The target was a bacterial KaiB domain-containing protein.

Target sequence: MCKQYQLKLYVTGDTPRSQRAIANLYRICDQELPGQYQITVIDVTKSPQLAEAEHILVTPTLIKEFPNPVQRIVGDLSDTETVLWGLNIGISFKQD

Starting nanobody, numbered sequentially along its chain: QVKLQQSGGGLVQPGGSLRLSCAASESIRGFLAMGWYRQAPGNQRELVATIFSDLPPDYADSVKGRFTISRDNAKNTVYLQMNNLEPGDTAVYYCNLKVLRSGLRVDPYWGQGTQVTVSS

Folding the sequences together gives this model.
């Protein structure tokens, strides 16, 4: 099995803001991680226990659960480089 | 199930133009996202252009100013107009449409791919 990014996106309701974040995430993943990702979208109004367990204080919040390290970012995910950097996506080992 | 039918590829000289089409089997009016991706031999698939809901189109830097994505909701079709083609644009081009379903599940649909070849 190839490496697979496991991503959870927490949103509040089915709103234009939530749809924009979802669309941005899929765009970034289709470009940067083609065939190498799994996205789960969690509506905090329908799964409050999951949001509480993860300490979700604002939405949208994106959590990369795999691969390590686990990292998260908040916002509408409109800037590809911010998302990639914030979650260490596509970062190879760098030797200075 | 949404079915996508692509057309419009082919062989063209540098500087030429092509228009790719991607016709959907049902209305695209409410789709979450519509886009074009390409893959050259030995490379990963890359995003070329995309339309998200009602936001302005977004383009890869390598095609900005040369390519234009558009849609015709009456024909359920997404287009990619490609101008000033370069040999580096040679690839198989895929359309991708994403439908947002109840429960915020996203269903992606991919076209069959069409070859674009830019050579002298």

All structures, and all gains or losses in binding, were computed rather than measured.

## Design 1

F52I + V106Y was predicted to weaken binding greatly. In the starting binder, Phe52 of CDR2 lay against the target's helical Ala23 and Arg27, and Val106 of CDR3 met target Tyr26. The variant could not be placed reliably on the target, so its contacts offered no explanation. The starting nanobody remained the working design.

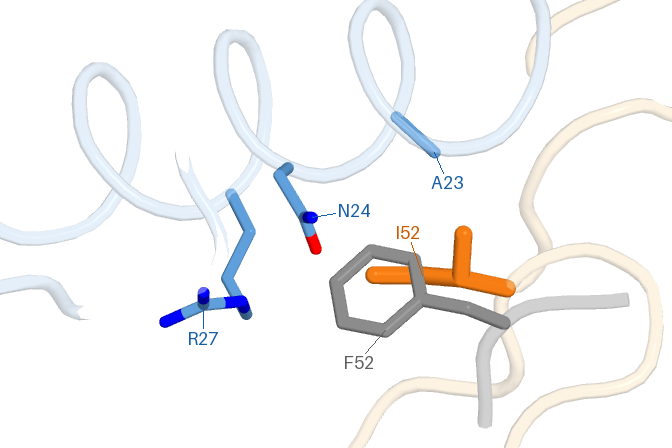
F52I beside target Ala23, Asn24 and Arg27, with the old side chain gray, the new one orange and target residues blue. In every panel, a dashed line is a polar contact in that particular model; a bond that most other predictions lack is treated as absent in the text.

## Design 2

With D58Y + S102E, predicted affinity was higher. In CDR2, Asp58 had only grazed target Arg27, whereas Tyr58 rested against Arg27 and Gln31 and hydrogen-bonded to the latter. Binder Asp54 also gained contact with target Arg20. Position 102 in CDR3 made no lasting contact in either form, so the tyrosine, with its broad ring and polar tip, was the likelier contributor. Both substitutions were carried forward.

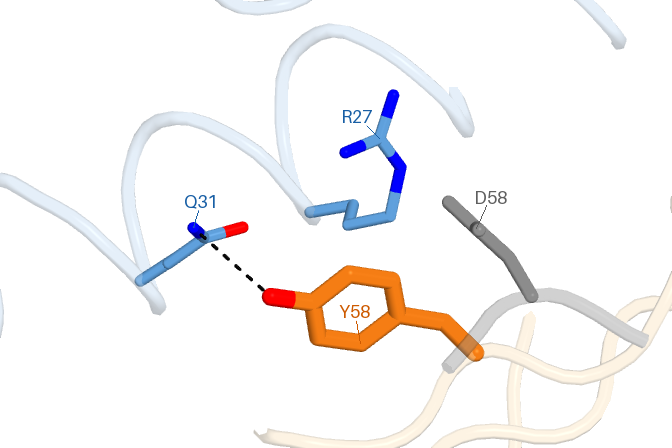
D58Y with target Arg27 and Gln31.

## Design 3

Y58L + L104F was computed to be strongly unfavorable. Leu58 still touched target Arg27 and Gln31 but could not supply the hydrogen bond. In CDR3, Phe104 kept the leucine's contacts with target Asp14, Val41 and Asp43 and added Val11, Gly13, Ser18 and Ile22. The lost bond or crowding by the larger ring may have outweighed this extra contact. Neither substitution was kept.

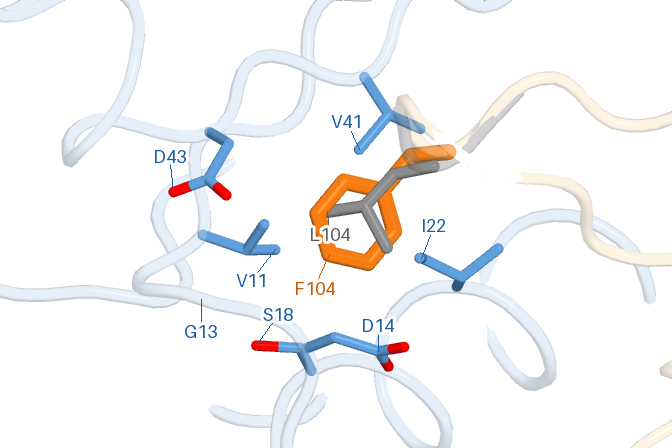
L104F among target Val11, Gly13, Asp14, Ser18, Ile22, Val41 and Asp43.

## Design 4

Predicted binding for Y58H + L100E was sharply reduced, and the pair was dropped. His58 touched only target Gln31, without the hydrogen bond. In CDR3, Glu100 lost the leucine's contact with target Gln19, perhaps because a carboxylate is costly to remove from water. The salt bridge between binder Asp54 and target Arg20 also disappeared.

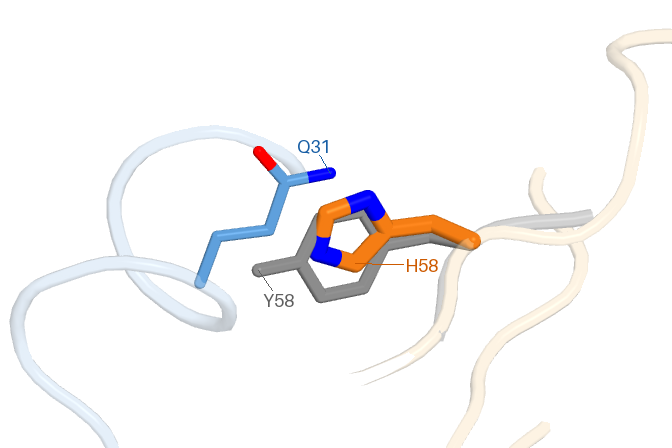
Y58H near target Gln31, with the old binder superimposed on the new pose.

## Design 5

Y58T + V99L was predicted to be harmful. Thr58 kept contact with target Arg27 but no longer reached Gln31, while position 99 in CDR3 had no stable target contact before or after. The shorter side chain at 58 was therefore the more plausible cause. The working design stayed as it was.

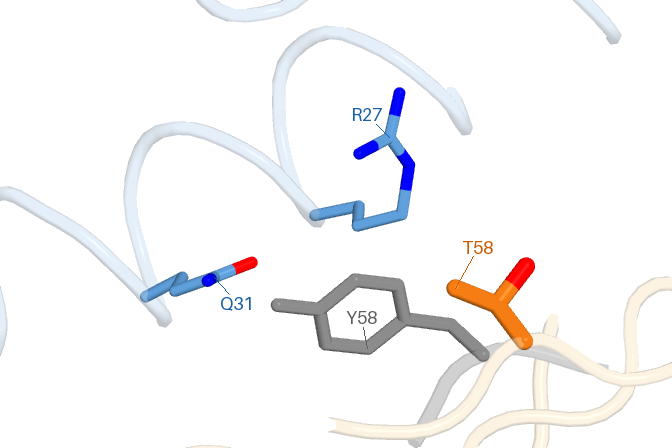
Y58T with target Arg27 and Gln31.

## Design 6

For Y58S + V106G, predicted affinity was far lower, and the variant was discarded. No dependable complex emerged. The substitutions removed both the ring that had covered target Arg27 and Gln31 and the side chain that had met target Tyr26, possibly leaving too little surface against the helix.

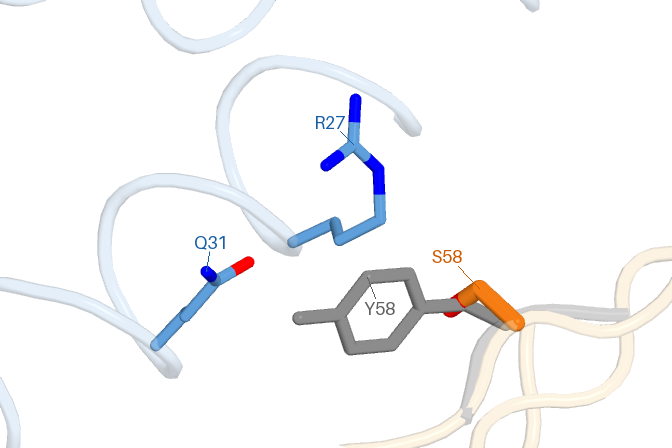
Y58S near target Arg27 and Gln31, with the variant superimposed on the earlier design's pose.

## Design 7

L55N + L104I was computed to be highly unfavorable and was not retained. Leu55 of CDR2 had leaned on target Arg20, and binder Leu104 on target Asp14, Val41 and Asp43. Asparagine is more polar than leucine, and isoleucine branches closer to the backbone. Either difference might have disturbed packing, but the modelled complex was too uncertain to tell.

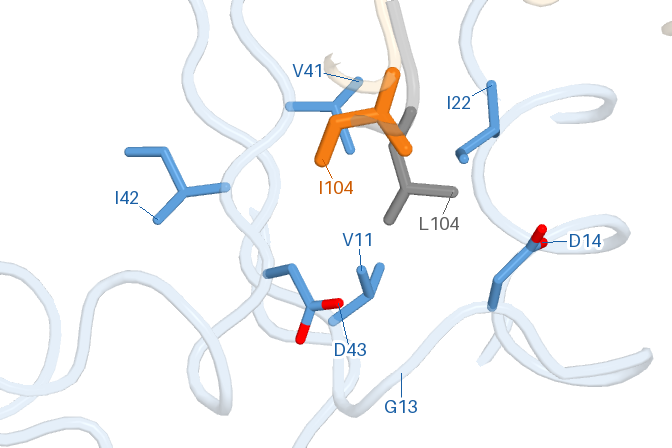
L104I among target Val11, Gly13, Asp14, Ile22, Val41, Ile42 and Asp43.

## Design 8

R29S + L100I was predicted to strengthen binding. Position 29 in CDR1 made no persistent target contact in either form, and Ile100 met target Gln19 just as leucine had. Binder Leu32 even lost a contact with target Ile22, so the contacts did not account for the gain. Both substitutions entered the working design.

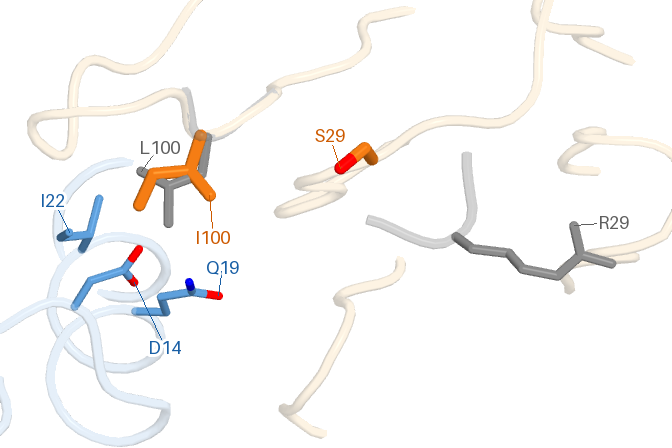
R29S + L100I with target Asp14, Gln19 and Ile22.

## Design 9

After D54Q + P108Q, predicted binding was improved. In CDR2, Gln54 gave up the aspartate's salt bridge with target Arg20 but stayed against that residue and also reached Pro16. In CDR3, Gln108 brushed target Tyr26 and Tyr37, where proline had made no regular contact. The longer, neutral side chain at 54 may have compensated through packing, although the two effects could not be separated. Both substitutions were kept.

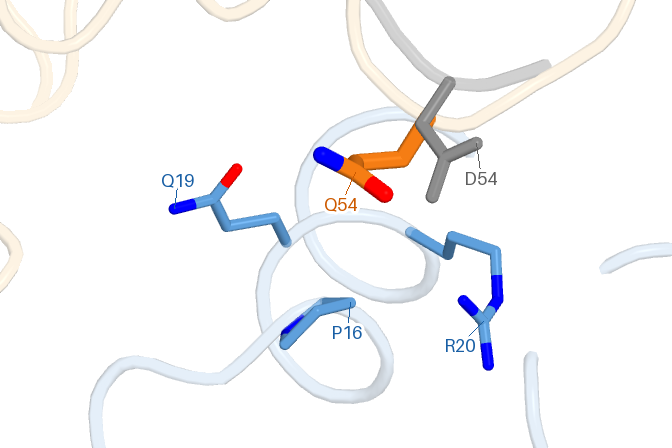
D54Q with target Pro16, Gln19 and Arg20.

## Design 10

Y58N + K98N was predicted to be very harmful. Asn58 preserved contact with target Arg27 and the hydrogen bond to Gln31. In CDR3, however, Lys98 had lain along target Tyr26 and formed a salt bridge with Asp30, and Asn98 scarcely reached either. Losing lysine's length and charge probably mattered, alongside the loss of the ring at 58. The pair was rejected.

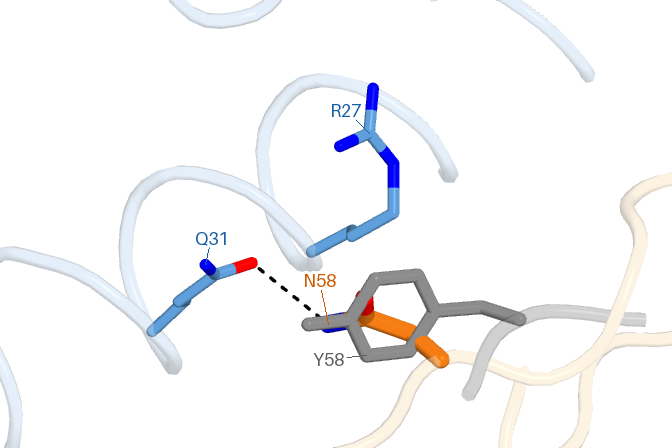
Y58N with target Arg27 and Gln31.

## Design 11

Y58T + I100Y gave lower predicted affinity and was set aside. Tyr100 contacted target Gln19 and Ile22 and hydrogen-bonded to the Gln19 backbone, but Thr58 only skimmed target Arg27 and Gln31. Binder Leu55 also shifted from target Arg20 to Ala23 and Asn24. The new interactions apparently did not repay those lost.

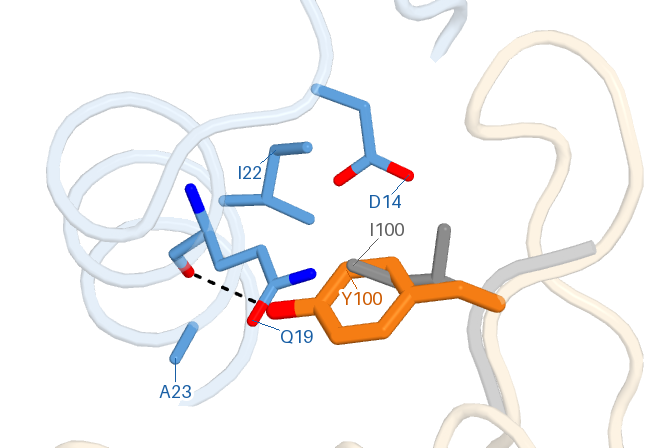
I100Y with target Asp14, Gln19, Ile22 and Ala23.

## Design 12

L32I + F52M was predicted to be harmless, leaving binding about unchanged. In CDR1, Ile32 kept the leucine's contacts with target Gln19 and Ala23 and added Ile22, while Met52 took over the packing against target Ala23 and Arg27. Binder Ser53 gained a hydrogen bond to target Gln19 as Tyr58 lost its own to Gln31. Hydrophobic replacements of similar size seemed tolerable, but with no clear gain the working design was retained.

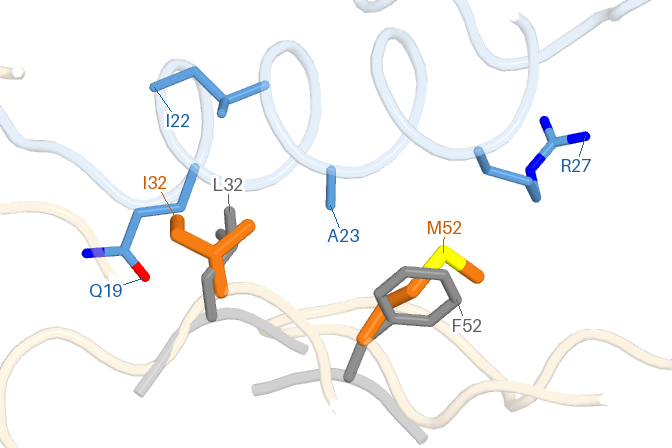
L32I + F52M with target Gln19, Ile22, Ala23 and Arg27.

## Design 13

With L32A + K98G, predicted binding was greatly reduced, and neither substitution was adopted. No credible binding arrangement was found. Alanine shortened the side chain facing target Gln19 and Ala23, and glycine removed the one serving target Tyr26 and Asp30, which plausibly stripped support from both ends of the helix.

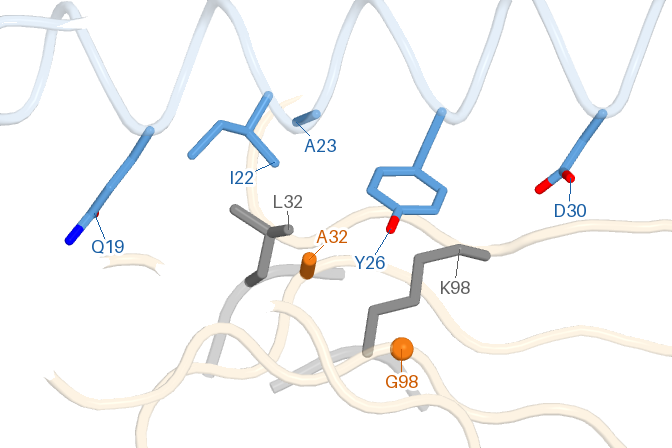
L32A + K98G with target Gln19, Ile22, Ala23, Tyr26 and Asp30.

## Design 14

L32M + K98P was computed to be strongly unfavorable and was dropped. The variant's position on the target was uncertain. Methionine preserved hydrophobic bulk at 32, so suspicion fell more on Pro98, which could not form the salt bridge to target Asp30 and may have distorted the base of CDR3.

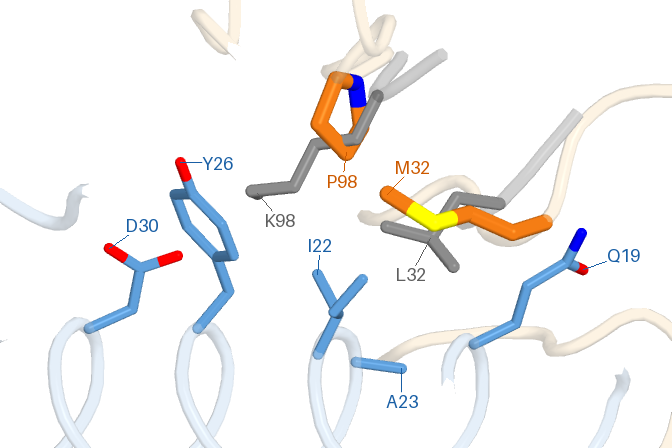
L32M + K98P near target Gln19, Ile22, Ala23, Tyr26 and Asp30, with the variant superimposed on the earlier design's pose.

## Design 15

L32V + I100V was predicted to weaken binding. Each side chain lost one carbon, and both lost contact with target Gln19. Val32 retained only target Ala23, while Val100 grazed target Asp14 and Ile22. This suggested that reach mattered as well as hydrophobicity. The pair was not kept.

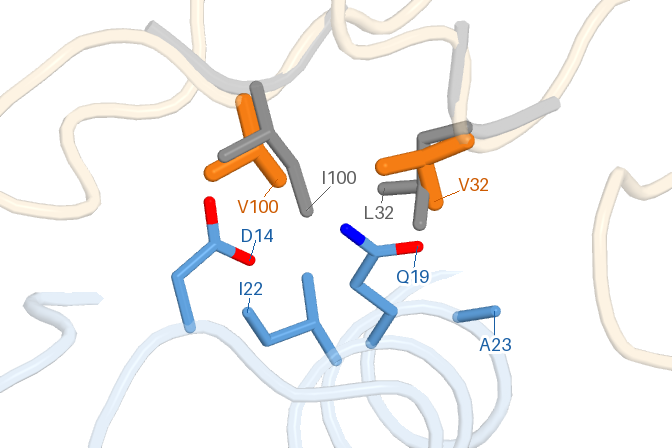
L32V + I100V with target Asp14, Gln19, Ile22 and Ala23.

## Design 16

For Y58N + Q108P, predicted affinity was lower. Asn58 touched target Arg27 but lost Gln31, and restoring Pro108 removed the light contacts with target Tyr26 and Tyr37. Either loss could have contributed, and the working design stood.

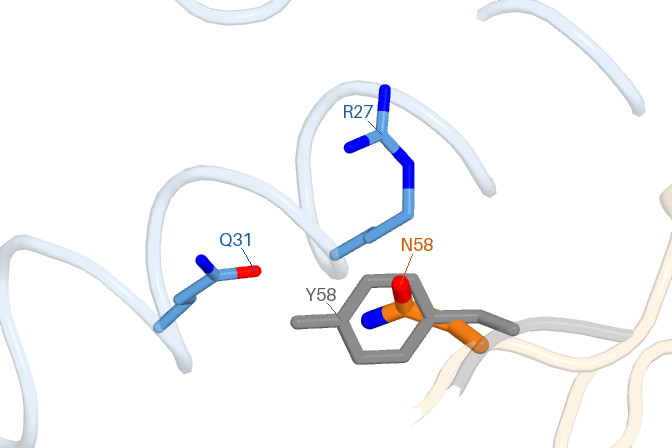
Y58N beside target Arg27 and Gln31.

## The resulting nanobody

Design 9 was the best overall. It carried R29S + D54Q + D58Y + L100I + S102E + P108Q, its interface was modelled with confidence, and its predicted affinity was far higher than that of the starting nanobody.

Final sequence: QVKLQQSGGGLVQPGGSLRLSCAASESISGFLAMGWYRQAPGNQRELVATIFSQLPPYYADSVKGRFTISRDNAKNTVYLQMNNLEPGDTAVYYCNLKVIREGLRVDQYWGQGTQVTVSS

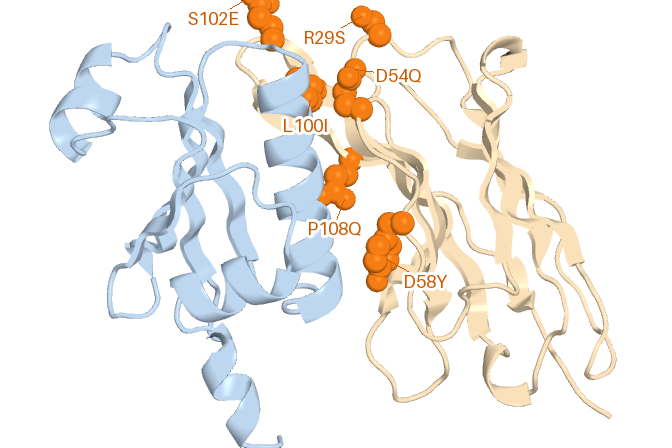
The final complex, with the target pale blue, the binder pale orange and side chains that differ from the start as orange spheres.

## What the predictions favored

The predictions favored a binder that covered the target helix from Pro16 to Gln31, although paired substitutions left each position's role an inference. At one end, they preferred binder Tyr58, offering a ring and a hydrogen bond to target Arg27 and Gln31, and a long, positive Lys98 against target Tyr26 and Asp30. The binder's framework Tyr37, never varied, also hydrogen-bonded to Asp30.

Along the helix, they favored substantial hydrophobic side chains on the binder: leucine or isoleucine at 32, phenylalanine or methionine at 52, and isoleucine at 100, with Leu55 and Val106 retained. Neutral Gln54 sufficed beside target Arg20, and Leu104 covered the neighboring loop and strand.

The changes to avoid were those found in pairs with reduced predicted binding: replacing Tyr58 or Lys98, shortening 32 or 100, putting a negative charge at 100, or reshaping 104 or 106. Extra contacts alone did not ensure higher predicted affinity.